# Design review: a minibinder against a Pseudonocardiaceae 2OG-Fe dioxygenase

The starting design was a 79-residue minibinder that lay against a 2OG-Fe dioxygenase family protein from Pseudonocardiaceae, meeting it with four helices and a long loop.

Target sequence: MAFDFPVPAGEELHLYRKRLDTDGYLVVSDDELGLPGARLREHLLSTYFTPDVLRCYPGDIPADRERARDVVEYAWDGETPVLTEHSEIAIEDRGGRPGRREYARTPVAHDPLFASWIRAALGLIPEGRRQLRGTFGVNLFRTFTNVVTRPHADGEEFVFVYVVDRAGAGAETSLFRPGAPGTAVHTQRLEPGQLIVFEDARFLHTASPLIAPDGGRARRDALVCTVDHPQTYGLG

Starting binder sequence: SEEERRALRVLLRFRLALEEDAKKVIRGEMSGKADDSAVPIEEILGDDPEDARLLLFAWANFTSEDLNRKVEQVRKELQ

Predicted structure:
Amino acid sequence: MAFDFPVPAGEELHLYRKRLDTDGYLVVSDDELGLPGARLREHLLSTYFTPDVLRCYPGDIPADRERARDVVEYAWDGETPVLTEHSEIAIEDRGGRPGRREYARTPVAHDPLFASWIRAALGLIPEGRRQLRGTFGVNLFRTFTNVVTRPHADGEEFVFVYVVDRAGAGAETSLFRPGAPGTAVHTQRLEPGQLIVFEDARFLHTASPLIAPDGGRARRDALVCTVDHPQTYGLG
Amino acid sequence: SEEERRALRVLLRFRLALEEDAKKVIRGEMSGKADDSAVPIEEILGDDPEDARLLLFAWANFTSEDLNRKVEQVRKELQ
Repeated sequence: MAFDFPVPAGEELHLYRKRLDTDGYLVVSDDELGLPGARLREHLLSTYFTPDVLRCYPGDIPADRERARDVVEYAWDGETPVLTEHSEIAIEDRGGRPGRREYARTPVAHDPLFASWIRAALGLIPEGRRQLRGTFGVNLFRTFTNVVTRPHADGEEFVFVYVVDRAGAGAETSLFRPGAPGTAVHTQRLEPGQLIVFEDARFLHTASPLIAPDGGRARRDALVCTVDHPQTYGLG
Repeated sequence: SEEERRALRVLLRFRLALEEDAKKVIRGEMSGKADDSAVPIEEILGDDPEDARLLLFAWANFTSEDLNRKVEQVRKELQ
């Protein structure tokens, strides 16, 4: 049984798409996207950011980060992407050993609240930039450790970072434009409910570390998602 | 205040280090791949615990919008 969830009015969504196309990035809240933000975040925390779903992986950096993954296939049917589960998760070997590593899989495509967020995120992609079919890679990260990611690109078309919950300071996101002096074009600490989307080919991006106050424990729960075109996963 | 000014200078130093890294990636002098990007904060900021405390002060007391404006003002004052 399918569920309908509210989406932003057409004029607002058009403006968001135009800003993403023009600037190469956009910051927007779940509430601004017409999602039931507080309910959505509570659902994600209680259902997915749990020990039953998230796991540490010895080769991960930082080693104490907890994560799970899903790959969702999308196909545009007019204004609404149809979502299905991809048959497997492709994971490249990170330690130089032959073989594939499997992250804990958490299927999300048939969860109505999670799917509404995925559709809203995909809906931000300007119509002229969309592939008819593709994949939406979903990474759930619970981060504790005080690690910087230096300026980098992921090799994706679009990257989405959505903060579900946080405790502590720091974890700023910065975007740097290639080909110009290295001054950041945007620096922001994302708060719970905020989503940044950016075109990966137009920027290098960083994350500053989490810092716990008074020697306590910092934590950030986030969805880090990517749009992979069909050639990456063989969807044709 | 004096603590605020010191915190903003530490934050500026941190941000300038990342800007320099971005220049190195653009020039091909540093890897821009995600797998090579994660480092301990000490590689960027050093291991002085007062610098970490000052970053916490800045991040705990101000919004990103306020910090961006204040850091830019500090940058201009140092010229």

On the binder's first helix, F14 rested against target V148, S208 and P209, while L18, A22 and V25 covered target T206, P151, F176 and L204. Binder R15 and D21 formed salt bridges with target E172 and R150, respectively. In the following loop, G32, S37 and V39 made backbone-to-backbone hydrogen bonds with target A153, R150 and V148. The second helix sat beside target V148 and R150, the third placed W59 near target E172 and I211, and the fourth reached target T187 to R189.

All structures and outcomes here were computed rather than measured, with each mutation's effect inferred from the predicted interface. Each candidate was made from, and compared with, the best design up to that point, called the reference.

## 1. I41S and E43A

In the binder's second helix, I41 lay against target V148 and P209, and E43 formed a salt bridge with target R150. Changing them to serine and alanine was expected to make little difference, so the starting design remained the reference.

S41 stayed against P209 and hydrogen-bonded to target N146. A43 had no lasting partner, and binder L18 lost contact with target T206. The new bond may have offset these losses, or the salt bridge may have contributed little.

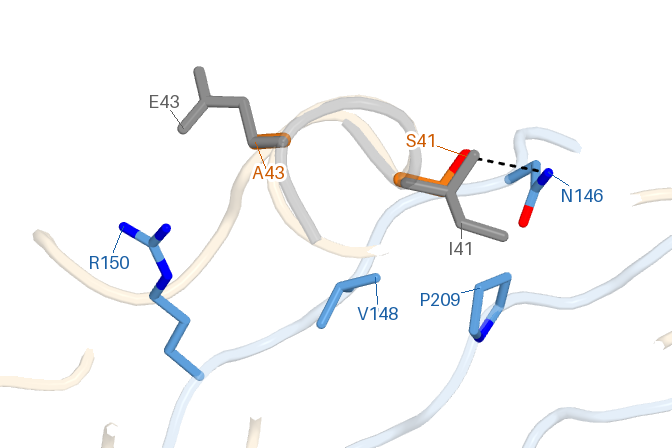
I41S and E43A near target N146, V148, R150 and P209, with old side chains in gray, new ones in orange and target residues in blue. Only one of the repeated predictions is pictured each time, with dashes for its possible hydrogen bonds; the text goes by what most predictions agree on, which may be fewer bonds.

## 2. S37E

Glutamate replaced the binder's loop residue S37, which touched target T149, R150 and H152. The mutation was expected neither to help nor to hurt, and was not kept.

E37 lost T149 but retained the other contacts, including the backbone hydrogen bond with R150. A main-chain bond can survive a change of side chain, which probably explained the tolerance.

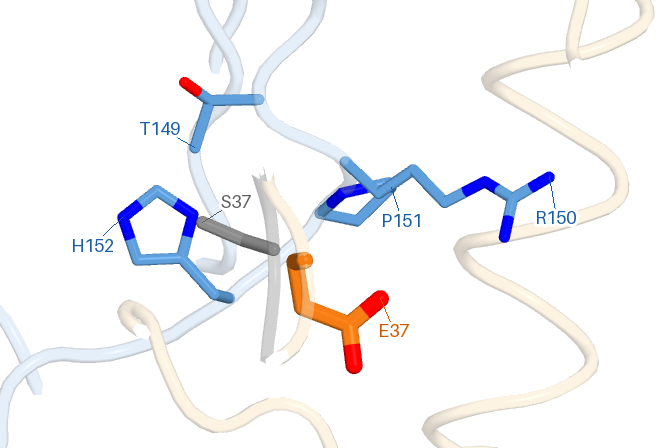
S37E beside target T149, R150, P151 and H152.

## 3. K23E and L56A

K23, on the binder's first helix, only grazed target G182, while L56, on the third, leaned on target I211 and P213. Together, K23E and L56A were expected to help, and this candidate became the reference.

E23 hydrogen-bonded to the backbone of G182, and A56 kept I211 while giving up P213. The gain could have come from the new bond or from an easier fit of the smaller side chain, but neither mutation was tested alone.

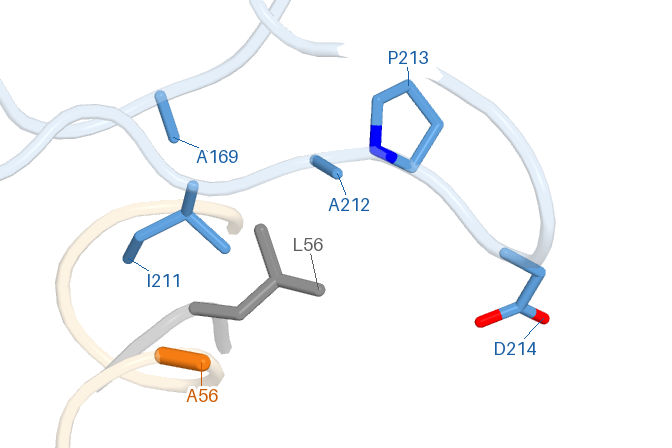
L56A with target A169, I211, A212, P213 and D214.

## 4. E23H and I44D

This candidate put histidine at binder E23, the partner of target G182, and aspartate at I44, which met target V148 and R150 from the second helix. The pair was expected to hurt and was dropped.

H23 only brushed target P181 and G182. D44 gained a salt bridge with R150 but remained against V148, and binder M30, S37 and A56 each lost a contact. Placing a carboxylate against a nonpolar valine may have cost more than the bridge returned, although the lost bond at position 23 could also have mattered.

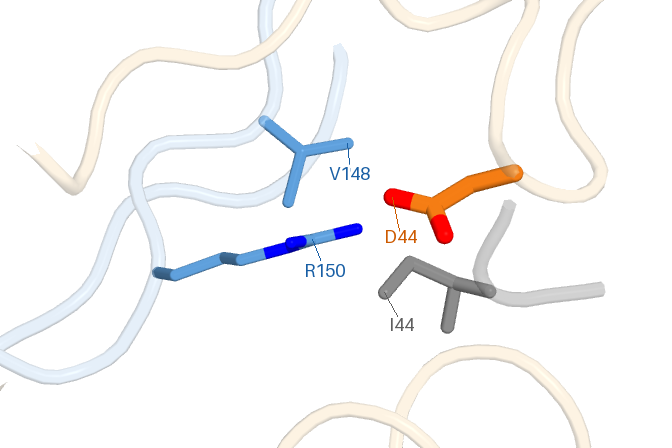
I44D next to target V148 and R150.

## 5. I26A

I26, near the end of the binder's first helix, rested on target P178. Trimming it to alanine was expected to help, and I26A joined K23E and L56A in the reference.

A26 scarcely reached P178. Farther away, binder S64 gained a hydrogen bond to target E172, and binder W59 lost its backbone bond to target R189. This mutation stood alone, so the gain belonged to it. Removing a branched side chain possibly let the helix settle more comfortably against the target loop.

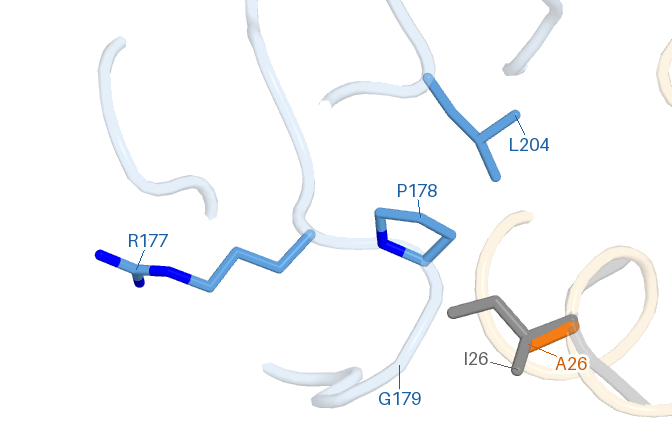
I26A among target R177, P178, G179 and L204.

## 6. E23K and S37Q

Binder E23, which now lay against target P181, reverted to lysine, and S37, beside target T149, R150 and H152, became glutamine. No appreciable effect was expected, and the reference stood.

K23 only skimmed P181, but binder A22 and A26 came into contact with it, perhaps compensating. Q37 lost T149 and H152 while keeping its contact and backbone bond with R150, again suggesting that the main chain mattered most there.

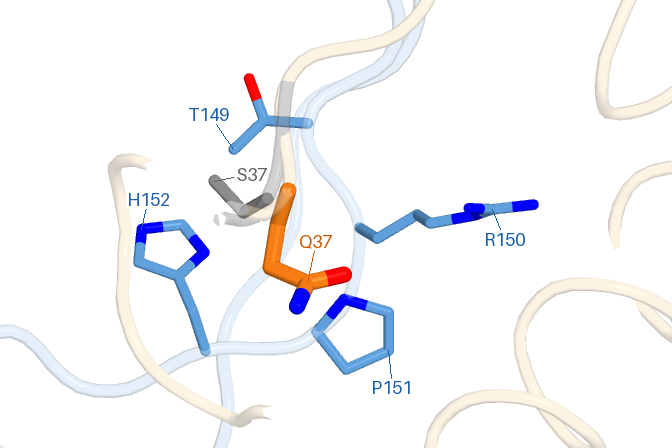
S37Q alongside target T149 through H152.

## 7. G32W and L67R

Tryptophan replaced the binder's G32, which shared a backbone hydrogen bond with target A153, and arginine replaced L67, a fourth-helix residue at the edge of target E172. These mutations were expected to hurt, so neither was carried forward.

R67 formed a salt bridge with E172, but W32 lost the backbone bond and made only glancing contact with target H152 and A153. The hydrogen bonds from binder S64 to E172 and from binder R75 to target T183 also disappeared. Glycine allows backbone shapes that other residues resist, so the loop may have depended on it, though R67 could also have disturbed the fourth helix.

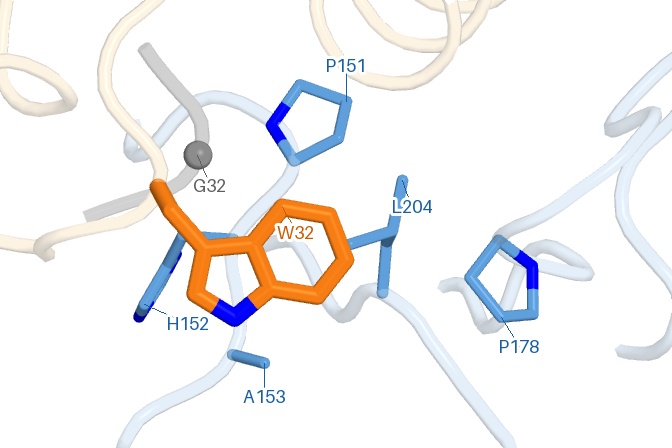
G32W with target P151, H152, A153, P178 and L204.

## 8. F14N and S37W

Binder F14, against target V148 and S208, became asparagine, and S37, against target T149, R150 and H152, became tryptophan. The reference was retained because the combination was expected to hurt.

W37 preserved the serine's contacts, whereas N14 hardly reached S208. Binder A34 also left H152, and I44 left R150. Loss of the phenyl ring's nonpolar packing seemed the likelier cause, but strain from the bulky tryptophan could not be excluded.

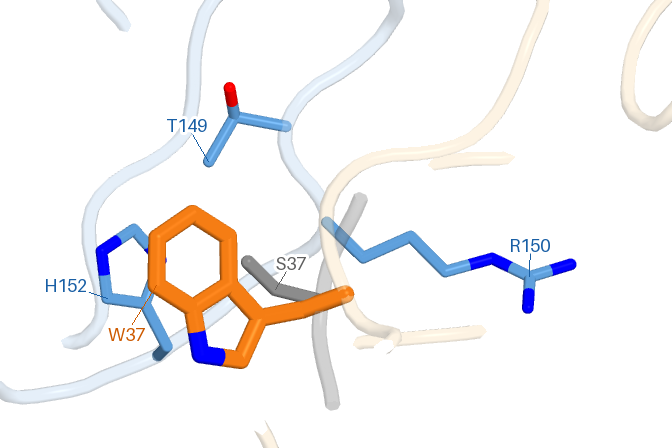
S37W near target T149, R150 and H152.

## 9. W59F

The binder's W59 spread over target G170, E172, S208, P209 and I211 and hydrogen-bonded to E172. Phenylalanine was expected to serve about equally well, and tryptophan stayed in the reference.

F59 lost the hydrogen bond and P209 but covered most of the same surface and added target A169, while binder F14 picked up P209. Aromatic coverage therefore appeared more important than the indole's hydrogen bond.

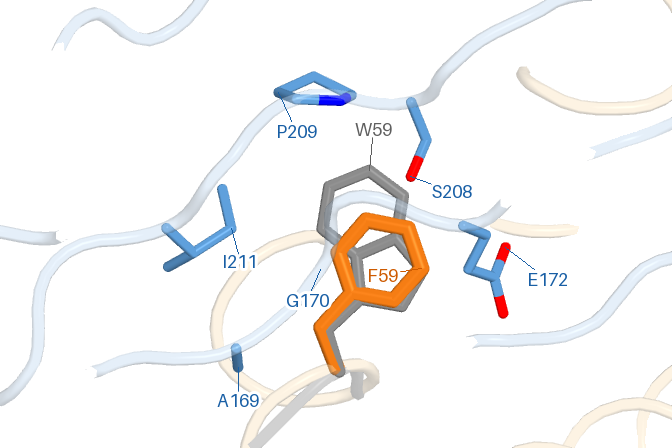
W59F amid target A169, G170, E172, S208, P209 and I211.

## 10. K33R

In the binder's long loop, K33 lightly touched target G95, H152 and A153. With arginine there, the expected result was essentially unchanged, and the mutation was left behind.

R33 lay against G95 and hydrogen-bonded to its backbone. A polar bond at the rim of an interface competes with water, which may be why it added little.

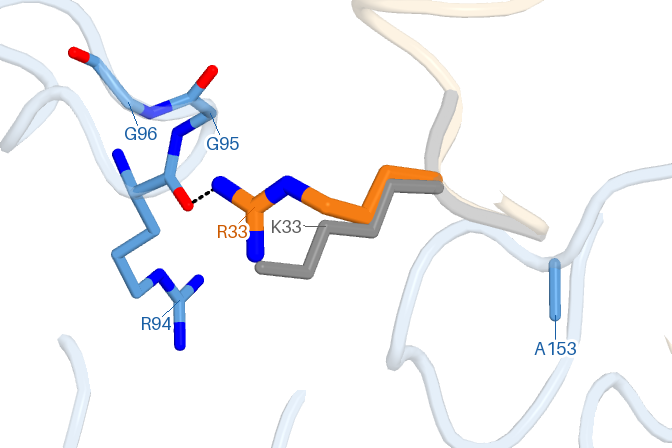
K33R beside target R94, G95, G96 and A153.

## 11. E23I and V39F

Isoleucine took the place of binder E23, next to target P181. Phenylalanine replaced V39, which bonded through its backbone to target V148 and leaned on target R150. This pairing was expected to hurt and was set aside.

I23 had no consistent contact, while F39 kept those of the valine. The contacts did not clearly explain the result. Losing P181 may have contributed, or the loop may have preferred a compact residue at position 39.

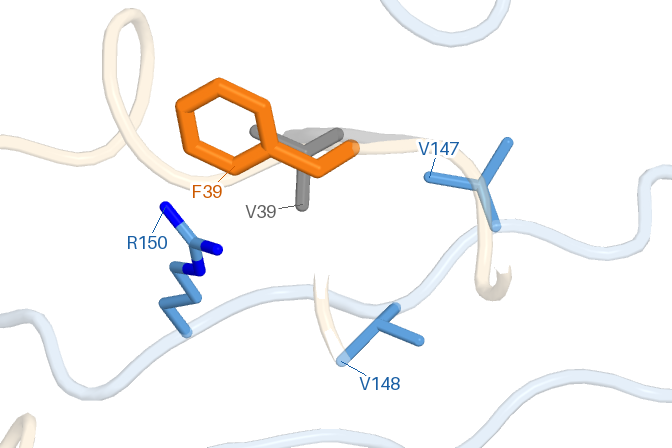
V39F with target V147, V148 and R150.

## 12. G32H and V39I

Both mutations fell in the binder's loop, where G32 and V39 made backbone hydrogen bonds with target A153 and V148. Histidine and isoleucine at these sites were expected to hurt, leaving the reference as it was.

I39 retained the valine's contacts, but H32 lost the A153 bond and lay against target R150 and P151. Binder D36 gained a backbone bond to R150, while D21 lost its salt bridge there and A34 and S37 each lost a contact. Both replacements of G32 thus broke the same bond, suggesting a need for glycine, although neither was made alone.

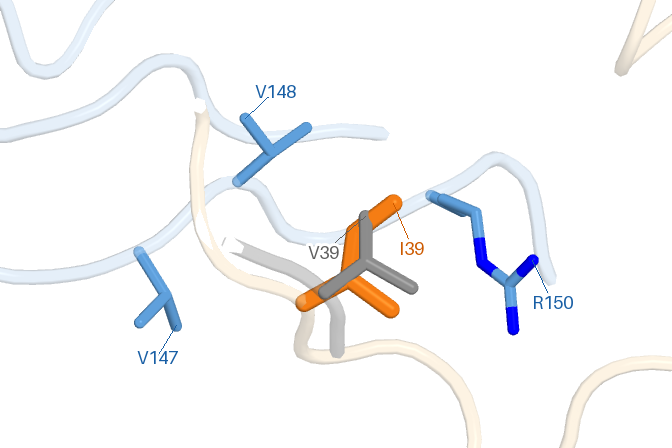
V39I near target V147, V148 and R150.

## 13. R15D and E23R

Two charges were reversed on the binder's first helix, at R15, the salt-bridge partner of target E172, and at E23, beside target P181. The reversals were expected to hurt and were not adopted.

R23 still touched P181, but D15 had no stable partner, and binder S64 and R75 lost contacts with target Q188 and T183. Replacing an attractive pair with like charges near E172 was the most plausible cause, though it was not isolated.

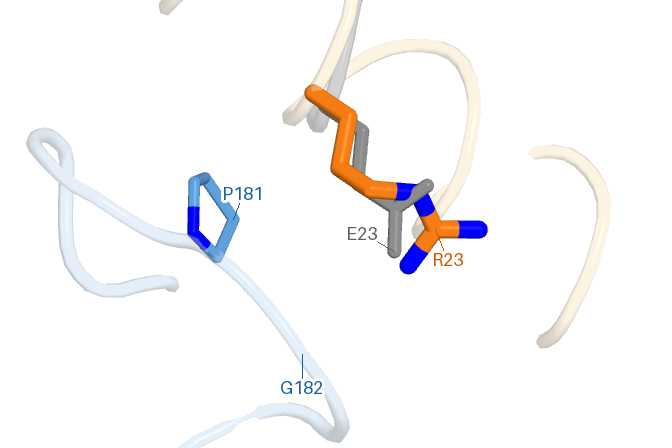
E23R next to target P181 and G182.

## 14. E23K and D47K

Lysine replaced both binder E23, against target P181, and D47, a loop residue with no persistent target contact. The expected effect was neutral, so the reference carried on unchanged.

K47 remained unengaged, and K23 only grazed P181, which binder A22 and A26 again contacted. This second neutral candidate containing E23K suggested that a negative charge at position 23 was not essential.

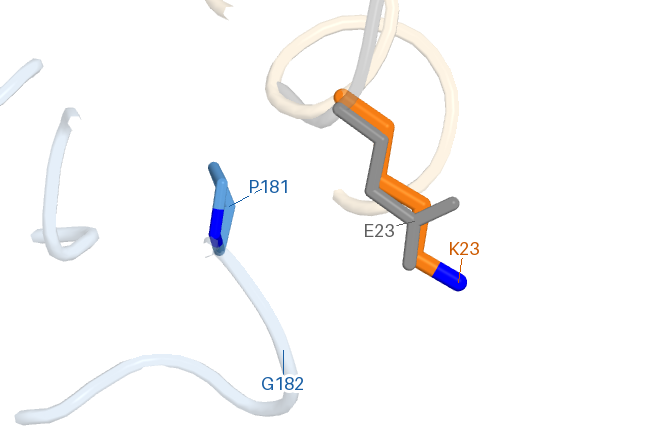
E23K beside target P181 and G182.

## 15. A52K and A60Q

On the binder's third helix, A52 had no regular target contact and A60 just reached target A169. Lengthening them to lysine and glutamine was expected to help, and both entered the reference.

Q60 rested on target P213, while K52 brushed target N146 and I211. Binder A22 and A26 met target P181, W59 regained its backbone bond to target R189, and S64 lost its bond to target E172. The longer side chains may have usefully extended the interface, though their separate contributions remained unknown.

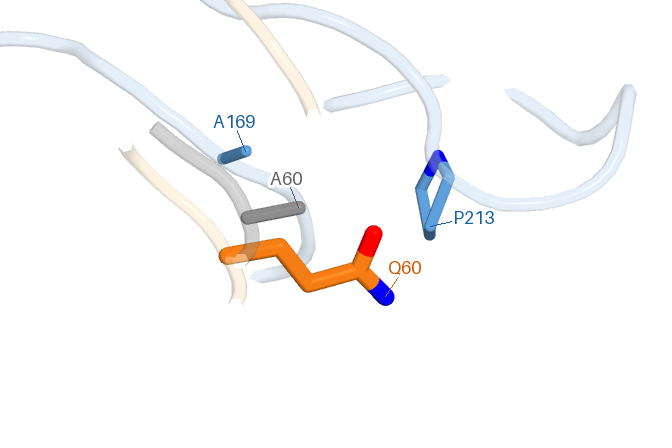
A60Q with target A169 and P213.

## The final design

Candidate 15 was the best overall, carrying K23E, I26A, A52K, L56A and A60Q. Together these mutations were expected to help greatly relative to the starting design, and the interface was predicted with confidence.

Final binder sequence: SEEERRALRVLLRFRLALEEDAEKVARGEMSGKADDSAVPIEEILGDDPEDKRLLAFAWQNFTSEDLNRKVEQVRKELQ

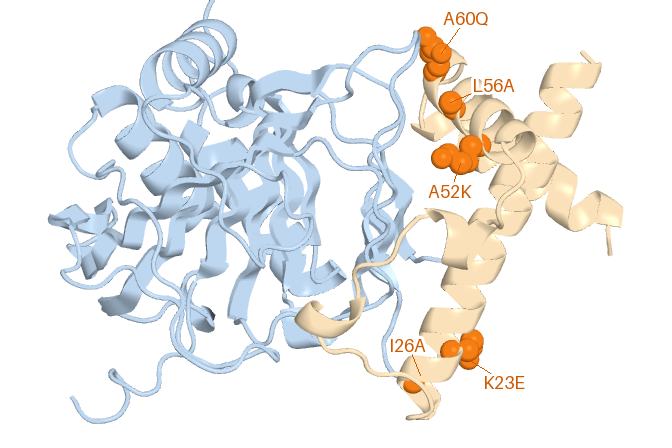
The whole final complex, with the target in pale blue, the binder in pale orange and side chains that differ from the start as orange spheres.

## What this target wants from a binder

The predictions favored a binder loop whose backbone paired with target V148, R150 and A153, with glycine at binder position 32 and valine at 39. Position 37 accepted serine, glutamate or glutamine. They also favored aromatic coverage around target S208, from F14 and either tryptophan or phenylalanine at 59, and a positive side chain at 15 facing target E172.

Around that core, alanine at binder position 26 was the only gain traced to a single mutation. E23 with A56, and K52 with Q60, were favored as pairs, although lysine also served at 23.

The predictions argued against bulky residues at 32, larger ones at 39, a small polar residue at 14, and aspartate at 15 or 44, with each caution resting on paired mutations. Added salt bridges and hydrogen bonds did not reliably help, so the predictions favored preserving the loop's backbone bonds and the nonpolar packing on target V148 before adding polar contacts.